Editing a minibinder against dephospho-CoA kinase

The target was dephospho-CoA kinase from Brucella abortus biovar 1.

Target sequence: MIVLGLTGSIGMGKTTAAGMFAEAGVPVYSADDAVHRLYSGRAAPLIEATFPGTVENGIVNREKLFKAVIGQPEAIKKLEAVVHPLVREEEDAFRREAEKSGAAIALVDIPLLFETGAEKRVDKVVVVSAPADIQHTRVLARPGMTQEKLKAILLRQIPDAEKRSRADFVLDTSGSFDDLRRQIAEIITGLSGKPAAATR

Starting binder sequence: GPSIFERLKDIMMLYIINRISEGGVSEERKKLFYDLLAKIAADAEASPDPLAAFKRARAAKTPEEASILSDLGDFDNF

In silico complex, binder last:
Amino acid sequence: MIVLGLTGSIGMGKTTAAGMFAEAGVPVYSADDAVHRLYSGRAAPLIEATFPGTVENGIVNREKLFKAVIGQPEAIKKLEAVVHPLVREEEDAFRREAEKSGAAIALVDIPLLFETGAEKRVDKVVVVSAPADIQHTRVLARPGMTQEKLKAILLRQIPDAEKRSRADFVLDTSGSFDDLRRQIAEIITGLSGKPAAATR
Amino acid sequence: GPSIFERLKDIMMLYIINRISEGGVSEERKKLFYDLLAKIAADAEASPDPLAAFKRARAAKTPEEASILSDLGDFDNF
């Protein structure tokens, strides 16, 4: 099984591309799903032991946990110590489940992949990219976004040109959705030797 | 819909999942992120309309605060 890491700078269309991989039948690791599994699974007993009264009927009460830790550095450190090993186990479980299902390819959506050195944990890297003027137009259309905010965000990220140079595959998101689907299908076919599943 | 605290908690947990599992996050940067989350939560709780206060706080972020929250990656809700 080949594990793809998906990344891209702000406004480059990473969420859209991840959705299209899923439509094509590629298992996708979602951080949202990991959060929900942690709250209703193995994390709940450990969280209750660390923060008594935060778990109800085997499920973490989100509000009580948040109030127990927010603004309290030592409480946040305790929560990090509980969650950190379980996050690793959840990603490992995703990879095993995808392999057991017979998947040739699995996708891991990794925010800040290069900035954190996470490329070492995947087999191939897919970068979503668009021309800078398209990126800026997309991001500045968001409520409350300004050029100053966008500049501050981009200063914290590796430049798009460097991301593209380090990628195994680059997805151009400046075109139509069908164009992006064709590019994704080409990646899937090239790696698996089989045509991508039909889009729904 | 979800309470403001459910949304803030999900943001905090996504940060833990995405940043801690990937490594390379300084203790100083984590502190800035958690302090910002605590400020947003405190402002929302003090408001007669916590949801409106939360939406205003997200939209009114300074460039530095927007940069700190971008540690979640391209999280559309910021």
């Amino acid at each position: 099984m080949i594990v793809l890491g998906l990344t891209g700078s702000i406004g480059m269309g990473k969420t859209t591309a991840a959705g299209m991989f899923a439509e094509a039948g590629v298992p996708v690791y979602s951080a949202d799903d990991a959060v929900h599994r942690l709250y209703s699974g193995r994390a709940a007993p450990l969280i209750e032991a660390t923060f008594p009264g935060t778990v109800e009927n085997g499920i973490v009460n989100r509000e009580k946990l948040f109030k127990a830790v927010i603004g309290q550095p030592e409480a946040i450190k305790k929560l990090e110590a509980v969650v950190h090993p379980l996050v690793r186990e959840e990603e490992d479980a995703f990879r095993r489940e995808a392999e057991k299902s017979g998947a040739a390819i699995a996708l891991v959506d990794i925010p800040l992949l290069f900035e954190t050195g996470a490329e070492k944990r995947v087999d191939k890297v897919v970068v979503v990219s668009a021309p800078a003027d398209i990126q800026h137009t997309r991001v500045l259309a968001r409520p409350g976004m300004t050029q100053e905010k966008l500049k501050a965000i981009l200063l914290r990220q590796i430049p798009d040109a460097e991301k593209r140079s380090r990628a195994d595959f680059v997805l151009d998101t400046s075109g139509s959705f069908d164009d992006l689907r064709r590019q994704i299908a080409e990646i899937i076919t090239g790696l698996s030797g089989k045509p991508a599943a039909a889009t729904r | 819909g979800p309470s403001i605290f459910e949304r803030l908690k999900d943001i905090m947990m996504l940060y833990i999942i995405n940043r801690i599992s990937e490594g390379g996050v300084s203790e100083e940067r984590k502190k800035l992120f958690y302090d910002l989350l605590a400020k947003i939560a405190a402002d929302a709780e003090a408001s007669p309309d916590p949801l409106a206060a939360f939406k205003r706080a997200r939209a009114a972020k300074t460039p530095e605060e927007a940069s700190i929250l971008s540690d979640l990656g391209d999280f559309d809700n910021f």

Nothing here was measured; every structure and every effect on binding is a computed prediction.

Arginine in place of Lys30, in the binder's second helix, was predicted to boost binding. Both side chains formed a salt bridge with target Glu80, so the broader guanidinium group may simply have met that carboxylate more comfortably. Elsewhere, binder Lys9 and Asp10 gained hydrogen bonds to target Tyr39 and binder Met12 reached target Leu79, while binder Lys61 lost a backbone hydrogen bond to target Lys149. This variant became the parent.

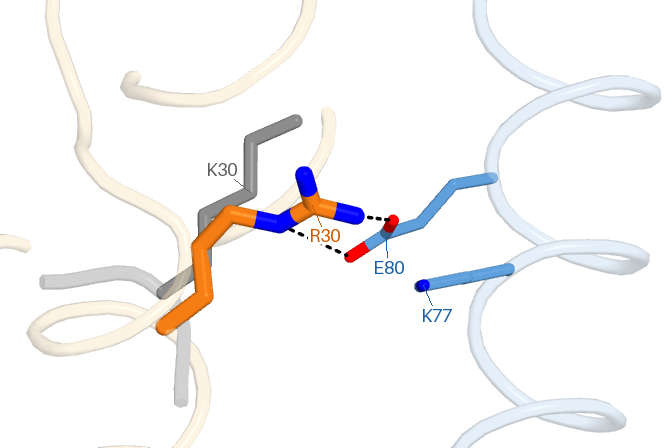
Arginine (orange) in place of binder Lys30 (gray), with target Lys77 and Glu80 in blue. Only one of the repeated predictions is pictured each time, with dashes for its possible hydrogen bonds; the text counts only contacts that most of the models share.

Proline in place of Leu8, in the binder's first helix, was predicted to diminish binding sharply. The leucine had rested against target Phe66, and the variant could not be placed reliably on the target. Proline lacks the amide hydrogen that a helix needs, so it probably disturbed the backbone as well as that contact.

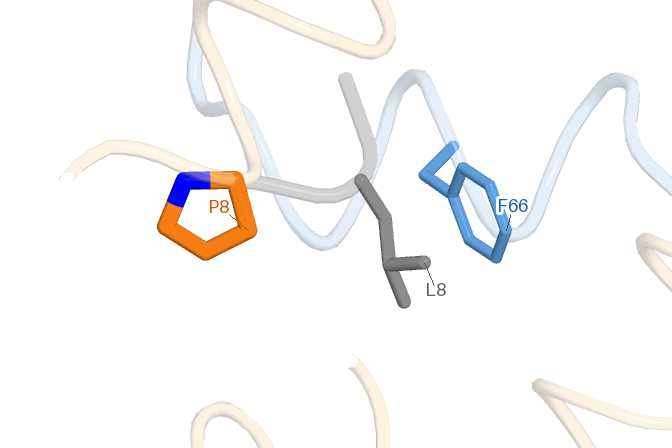
Proline in place of binder Leu8, laid onto the parent's pose beside target Phe66.

With valine in place of Tyr34 in the binder's second helix, predicted binding diminished. The tyrosine had lain against target Ile76 and Glu80 and hydrogen-bonded to the glutamate. Valine touched target Gly71, Pro73 and Ile76 but offered Glu80 nothing, which suggests that the tyrosine's reach and hydroxyl mattered. Binder Phe5 and Glu6 also lost some packing.

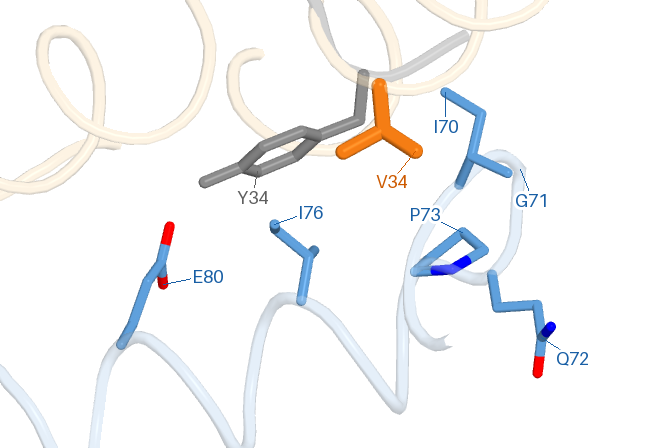
Valine in place of binder Tyr34, near target Gly71, Pro73, Ile76 and Glu80.

Lysine in place of binder Leu8 greatly diminished predicted binding. As with proline, no dependable pose emerged. Lysine is comfortable in a helix, so the likelier trouble here was putting a charge where a hydrophobic side chain had covered the ring of target Phe66.

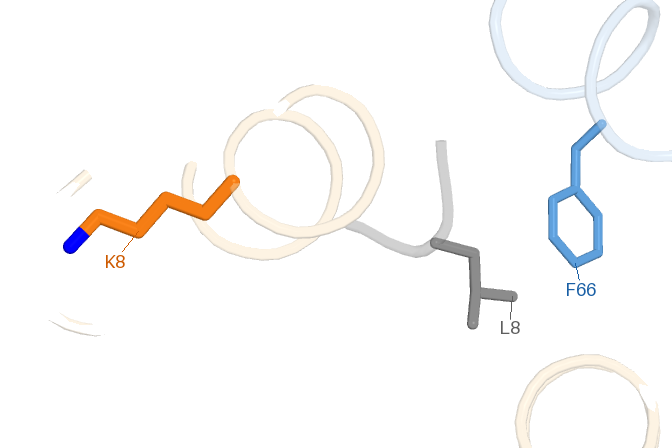
Lysine in place of binder Leu8, superimposed on the parent's pose next to target Phe66.

The next variant combined tryptophan in place of Phe5, arginine in place of Met13 and serine in place of Tyr34, across the binder's first two helices, and was predicted to diminish binding severely. In the parent, Phe5 had contacted target Glu63, Phe66 and Lys67, Met13 had nestled among target Val35, Tyr39 and Val83, and Tyr34 had engaged target Ile76 and Glu80. The variant's placement was too uncertain to read new contacts from. Burying a charge at the methionine's site seems costly, but the blame cannot be assigned to one edit.

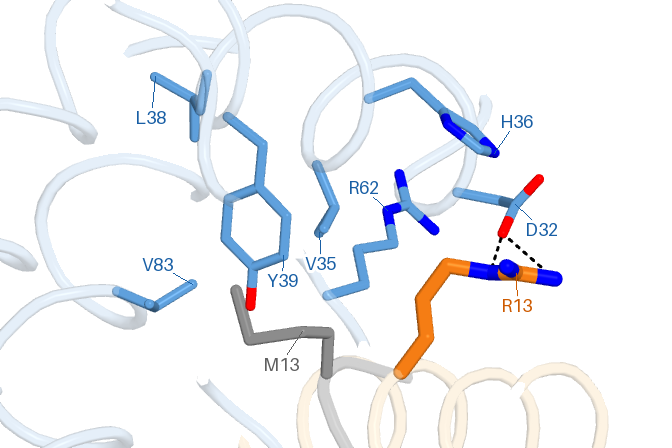
Arginine in place of binder Met13, with target residues including Val35, Tyr39 and Val83.

Leucine in place of Lys9, in the binder's first helix, was predicted to boost binding greatly. The lysine had lain against target Tyr39, Arg62 and Leu65, with its positive charge close to the arginine's. Leucine kept those neighbours and added target Phe66, although the backbone hydrogen bond to Tyr39 disappeared. The likely gain was the exchange of repulsion for hydrophobic packing, and binder Arg19 also no longer sat close to the like charge of target Arg156. This variant, carrying Arg30 and Leu9, became the parent.

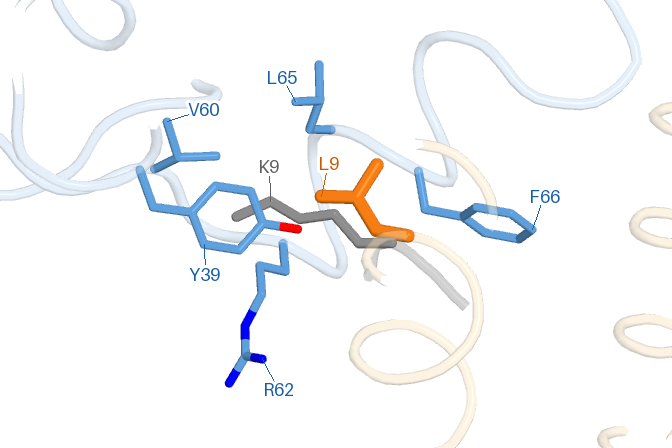
Leucine in place of binder Lys9, among target Tyr39, Arg62, Leu65 and Phe66.

Tyrosine in place of Ala60, in the binder's third helix, left predicted binding essentially unchanged. The alanine had made a backbone hydrogen bond to target Lys149, which the tyrosine only grazed. Binder Ile20 picked up contact with target Arg88, but the new ring apparently found little to cover, and the edit was not kept.

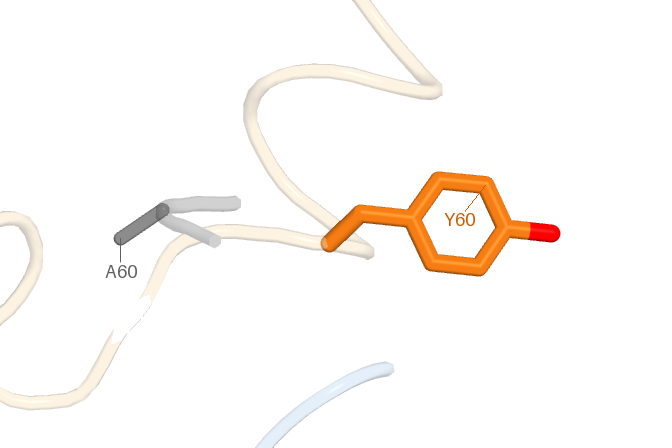
Tyrosine in place of binder Ala60, with the parent laid onto the new pose and no target residue near enough to draw.

Phenylalanine in place of Leu37, in the binder's second helix, was predicted to diminish binding. The leucine had only brushed target Phe66 and Ile70, whereas the ring packed against both. That looks favorable, so the local contacts do not explain the result. Farther away, binder Ala66 lost target Ile153 and binder Ile20 gained target Arg88.

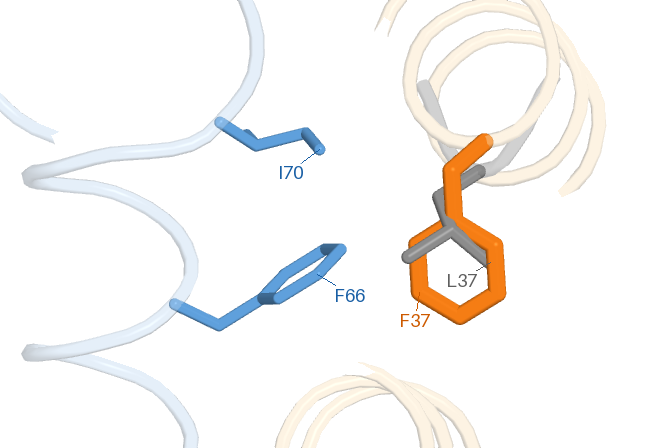
Phenylalanine in place of binder Leu37, beside target Phe66 and Ile70.

Methionine in place of Ile20, in the binder's first helix, made no real difference to predicted binding. Both residues lay against target His84 and Val87. The longer, more flexible chain found no new partner, and the parent stayed as it was.

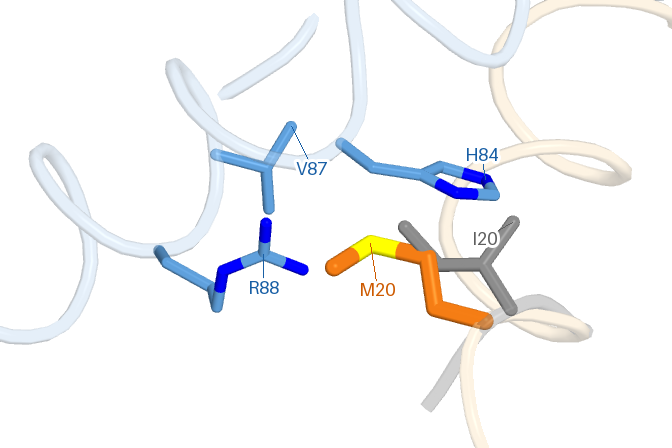
Methionine in place of binder Ile20, with target His84, Val87 and Arg88.

Tryptophan in place of Asp10 and methionine in place of Asn18 in the binder's first helix, together with glutamine in place of Asp74 in its C-terminal loop, were predicted to diminish binding steeply. Asp10 had formed a salt bridge with target Arg62 and a hydrogen bond with target Tyr39; tryptophan traded these for packing against target Asp32, Val35, His36 and Tyr39. Met18 scarcely reached target Pro111, where the asparagine had rested. Gln74 stayed against target Ile10 and shifted its hydrogen bond from the backbone of target Gly11 to that of Gly8, but lost the salt bridge to target Arg142. Removing acidic partners from both arginines is a plausible cause, though the edits were not tested separately.

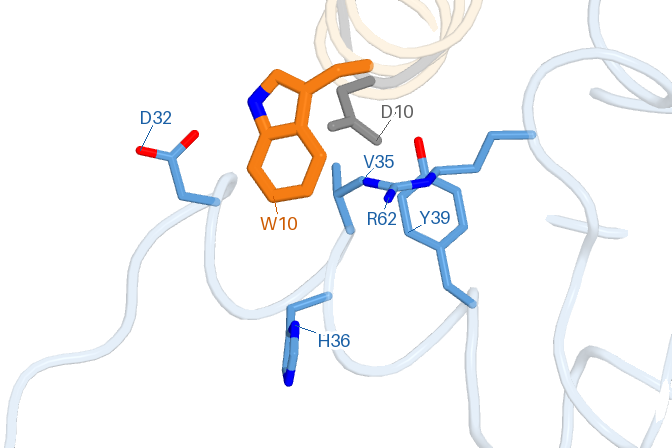
Tryptophan in place of binder Asp10, near target Asp32, Val35, His36, Tyr39 and Arg62.

Predicted binding held steady with leucine in place of Ile17, in the binder's first helix. The isoleucine had touched target Val35 and Val87, and leucine added target Val83. This hydrophobic patch seemed indifferent to where the side chain branched, and the parent kept isoleucine.

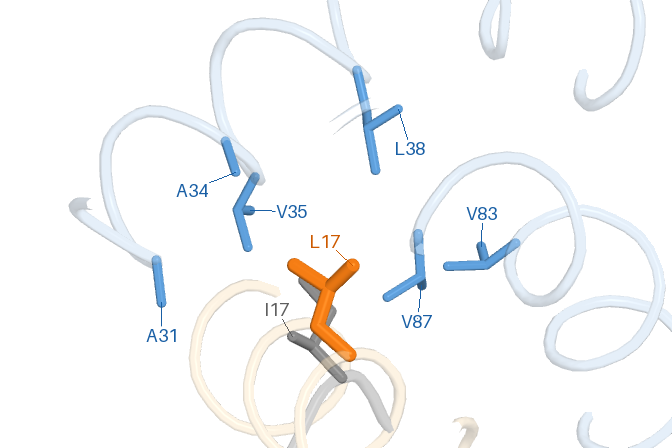
Leucine in place of binder Ile17, facing target Val35, Val83 and Val87.

Valine in place of Leu8 and isoleucine in place of Leu14 in the binder's first helix, plus leucine in place of Glu27 in its second, were together predicted to leave binding about the same. Val8 still covered target Phe66, consistent with that site accepting an aliphatic side chain on an intact helix. Ile14 kept target Ala31 and Asp32 but lost Val35, while Leu27 gave up a salt bridge to target Lys77 and found no lasting contact. Gains and losses could have cancelled, and none of these edits was carried forward.

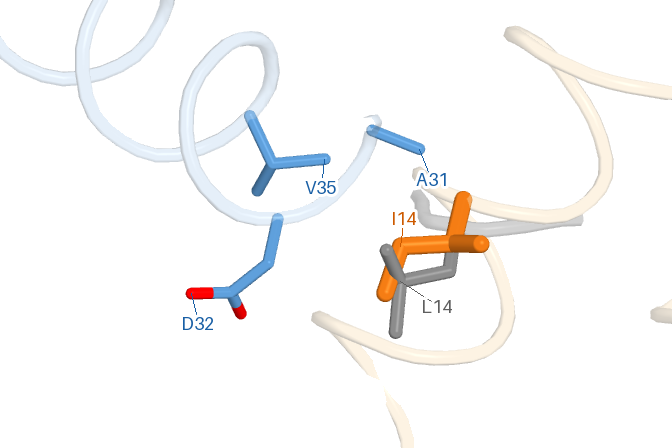
Isoleucine in place of binder Leu14, with target Ala31, Asp32 and Val35.

Glutamate in place of Ala66, in the binder's fourth helix, was neutral for predicted binding. Like the alanine, it sat against target Lys149 and Ile153, and it formed no salt bridge despite the neighbouring lysine. Binder Ile20 again picked up target Arg88, without evident benefit, and the parent was retained.

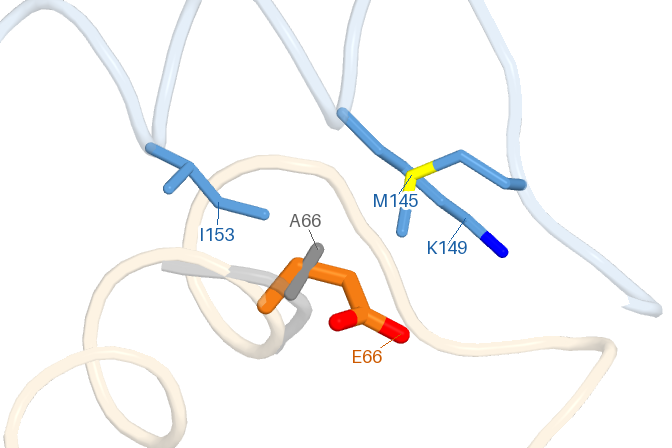
Glutamate in place of binder Ala66, near target Met145, Lys149 and Ile153.

Serine in place of binder Ala66 neither boosted nor diminished predicted binding appreciably. Contact with target Lys149 and Ile153 persisted, suggesting a position tolerant of both size and polarity. Elsewhere, a salt bridge formed between binder Glu45 and target Lys67 as one between binder Asp76 and target Arg142 lapsed. The alanine stayed.

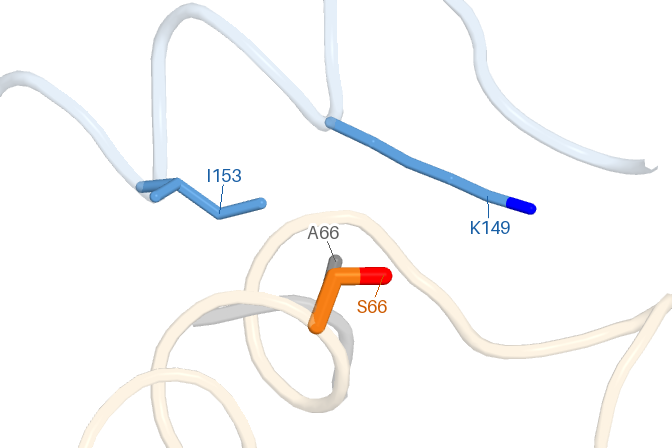
Serine in place of binder Ala66, beside target Lys149 and Ile153.

With valine in place of binder Ile17, binding was predicted to remain much as before. The smaller residue still met target Val35 and Val87 and also touched Ala31. It was not adopted, but together with the leucine variant it suggested that hydrophobic character mattered more here than exact shape.

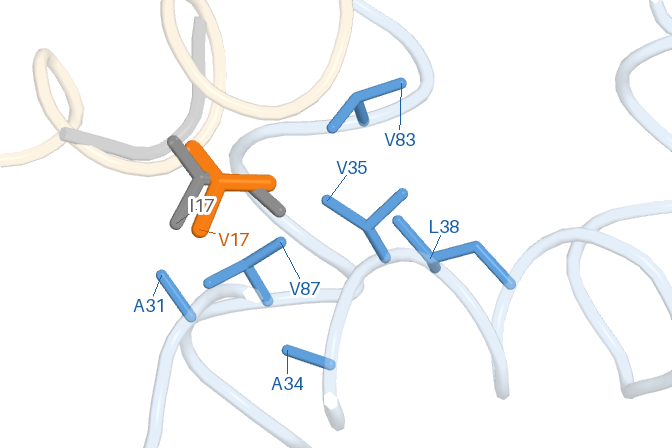
Valine in place of binder Ile17, facing target Ala31, Val35 and Val87.

Tryptophan in place of Lys61, in the loop between the binder's third and fourth helices, had no clear effect on predicted binding. The indole skimmed target Lys149 just as the lysine had, so the extra bulk apparently went unused. Contacts elsewhere were both gained and lost, and the parent remained unchanged.

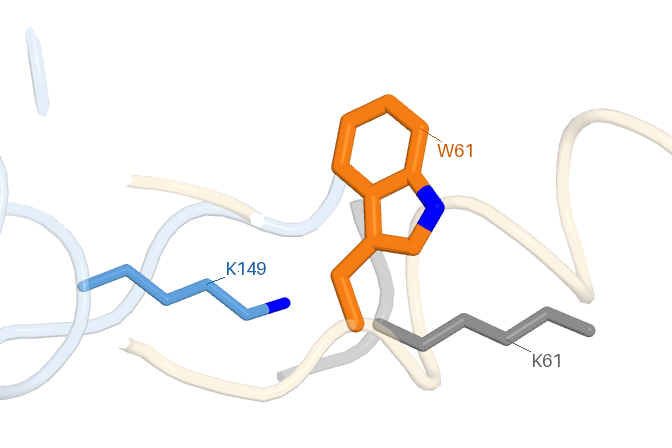
Tryptophan in place of binder Lys61, next to target Lys149.

Lysine in place of Asp71, in the binder's fourth helix, was predicted to diminish binding. The aspartate had made only glancing contact with target Leu112 and Arg156. The lysine formed a salt bridge with target Asp32, and the pose shifted: binder Arg29 left target Arg156, and the first helix rearranged its contacts around target Pro111. The new ion pair may have come at the price of a poorer overall fit.

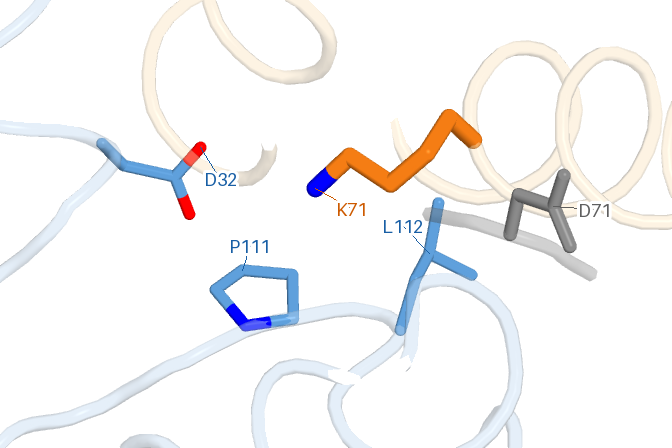
Lysine in place of binder Asp71, with the parent laid onto the new pose near target Asp32, Pro111 and Leu112.

Valine in place of Ile20 and leucine in place of Ser21 in the binder's first helix, with glutamate in place of its loop residue Lys61, were predicted to boost binding. Val20 preserved the contacts with target His84 and Val87. Ser21 had made a backbone hydrogen bond to target Arg88, whereas Leu21 made one to target Arg121 and packed against target Tyr29 and Glu91. Glu61 settled against target Lys149, a complementary charge, though without a salt bridge. Binder Ile17 also gained target Ala34 and Leu38, and binder Ser3 hydrogen-bonded to target Glu63. The surface newly covered by the leucine is a tempting explanation, but no variant isolated it. All three edits were kept.

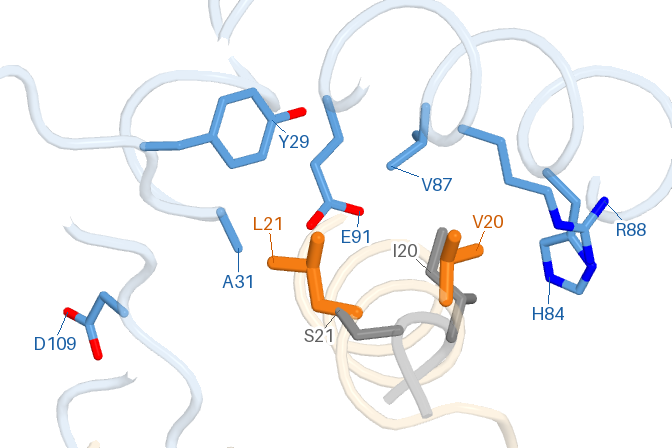
Leucine in place of binder Ser21 and valine in place of binder Ile20, with the parent laid onto the new pose near target Tyr29, His84, Val87, Arg88 and Glu91.

That variant was the best overall. It differed from the start by Leu9, Val20, Leu21, Arg30 and Glu61, which together were predicted to boost binding greatly, and its interface was modelled with confidence.

Final binder sequence: GPSIFERLLDIMMLYIINRVLEGGVSEERRKLFYDLLAKIAADAEASPDPLAAFKRARAAETPEEASILSDLGDFDNF

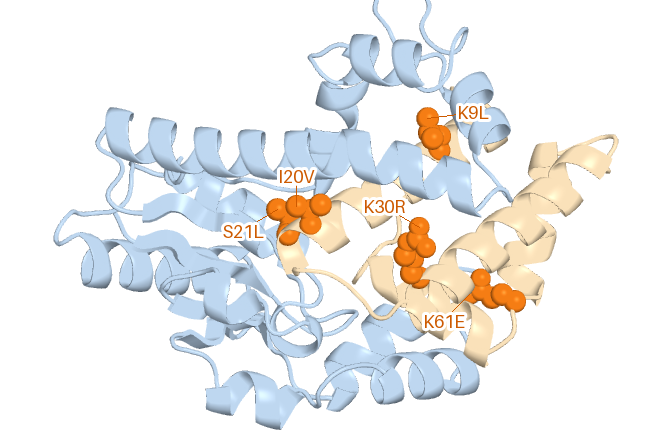
The whole final complex, with the target in pale blue, the binder in pale orange and the side chains that differ from the start as orange spheres.

For this target, the predictions favored a first helix with a long hydrophobic face. Binder positions 5, 8, 9 and 12 gathered around target Phe66, with leucine or valine accepted at 8 and leucine much preferred to lysine at 9. Positions 13, 14, 16, 17 and 20 covered the surface that includes target Val35, Leu79, Val83 and Val87, and several nonpolar side chains served about equally at 17 and 20. Leucine at 21 extended this face to target Tyr29, although it was only tested alongside other edits.

Around that face, the predictions favored matched polar partners: binder Arg30 and Tyr34 for target Glu80 and, on the less direct evidence of a combined variant, binder aspartates at 10 and 74 for target Arg62 and Arg142. Single edits at binder positions 60, 61 and 66 offered little. The binder choices they argued against were proline or lysine at 8, a positive charge at 9 beside target Arg62, a short side chain at 34, phenylalanine at 37 and lysine at 71. The last two each made new contacts yet diminished predicted binding, so an added contact alone was no sign of a better design.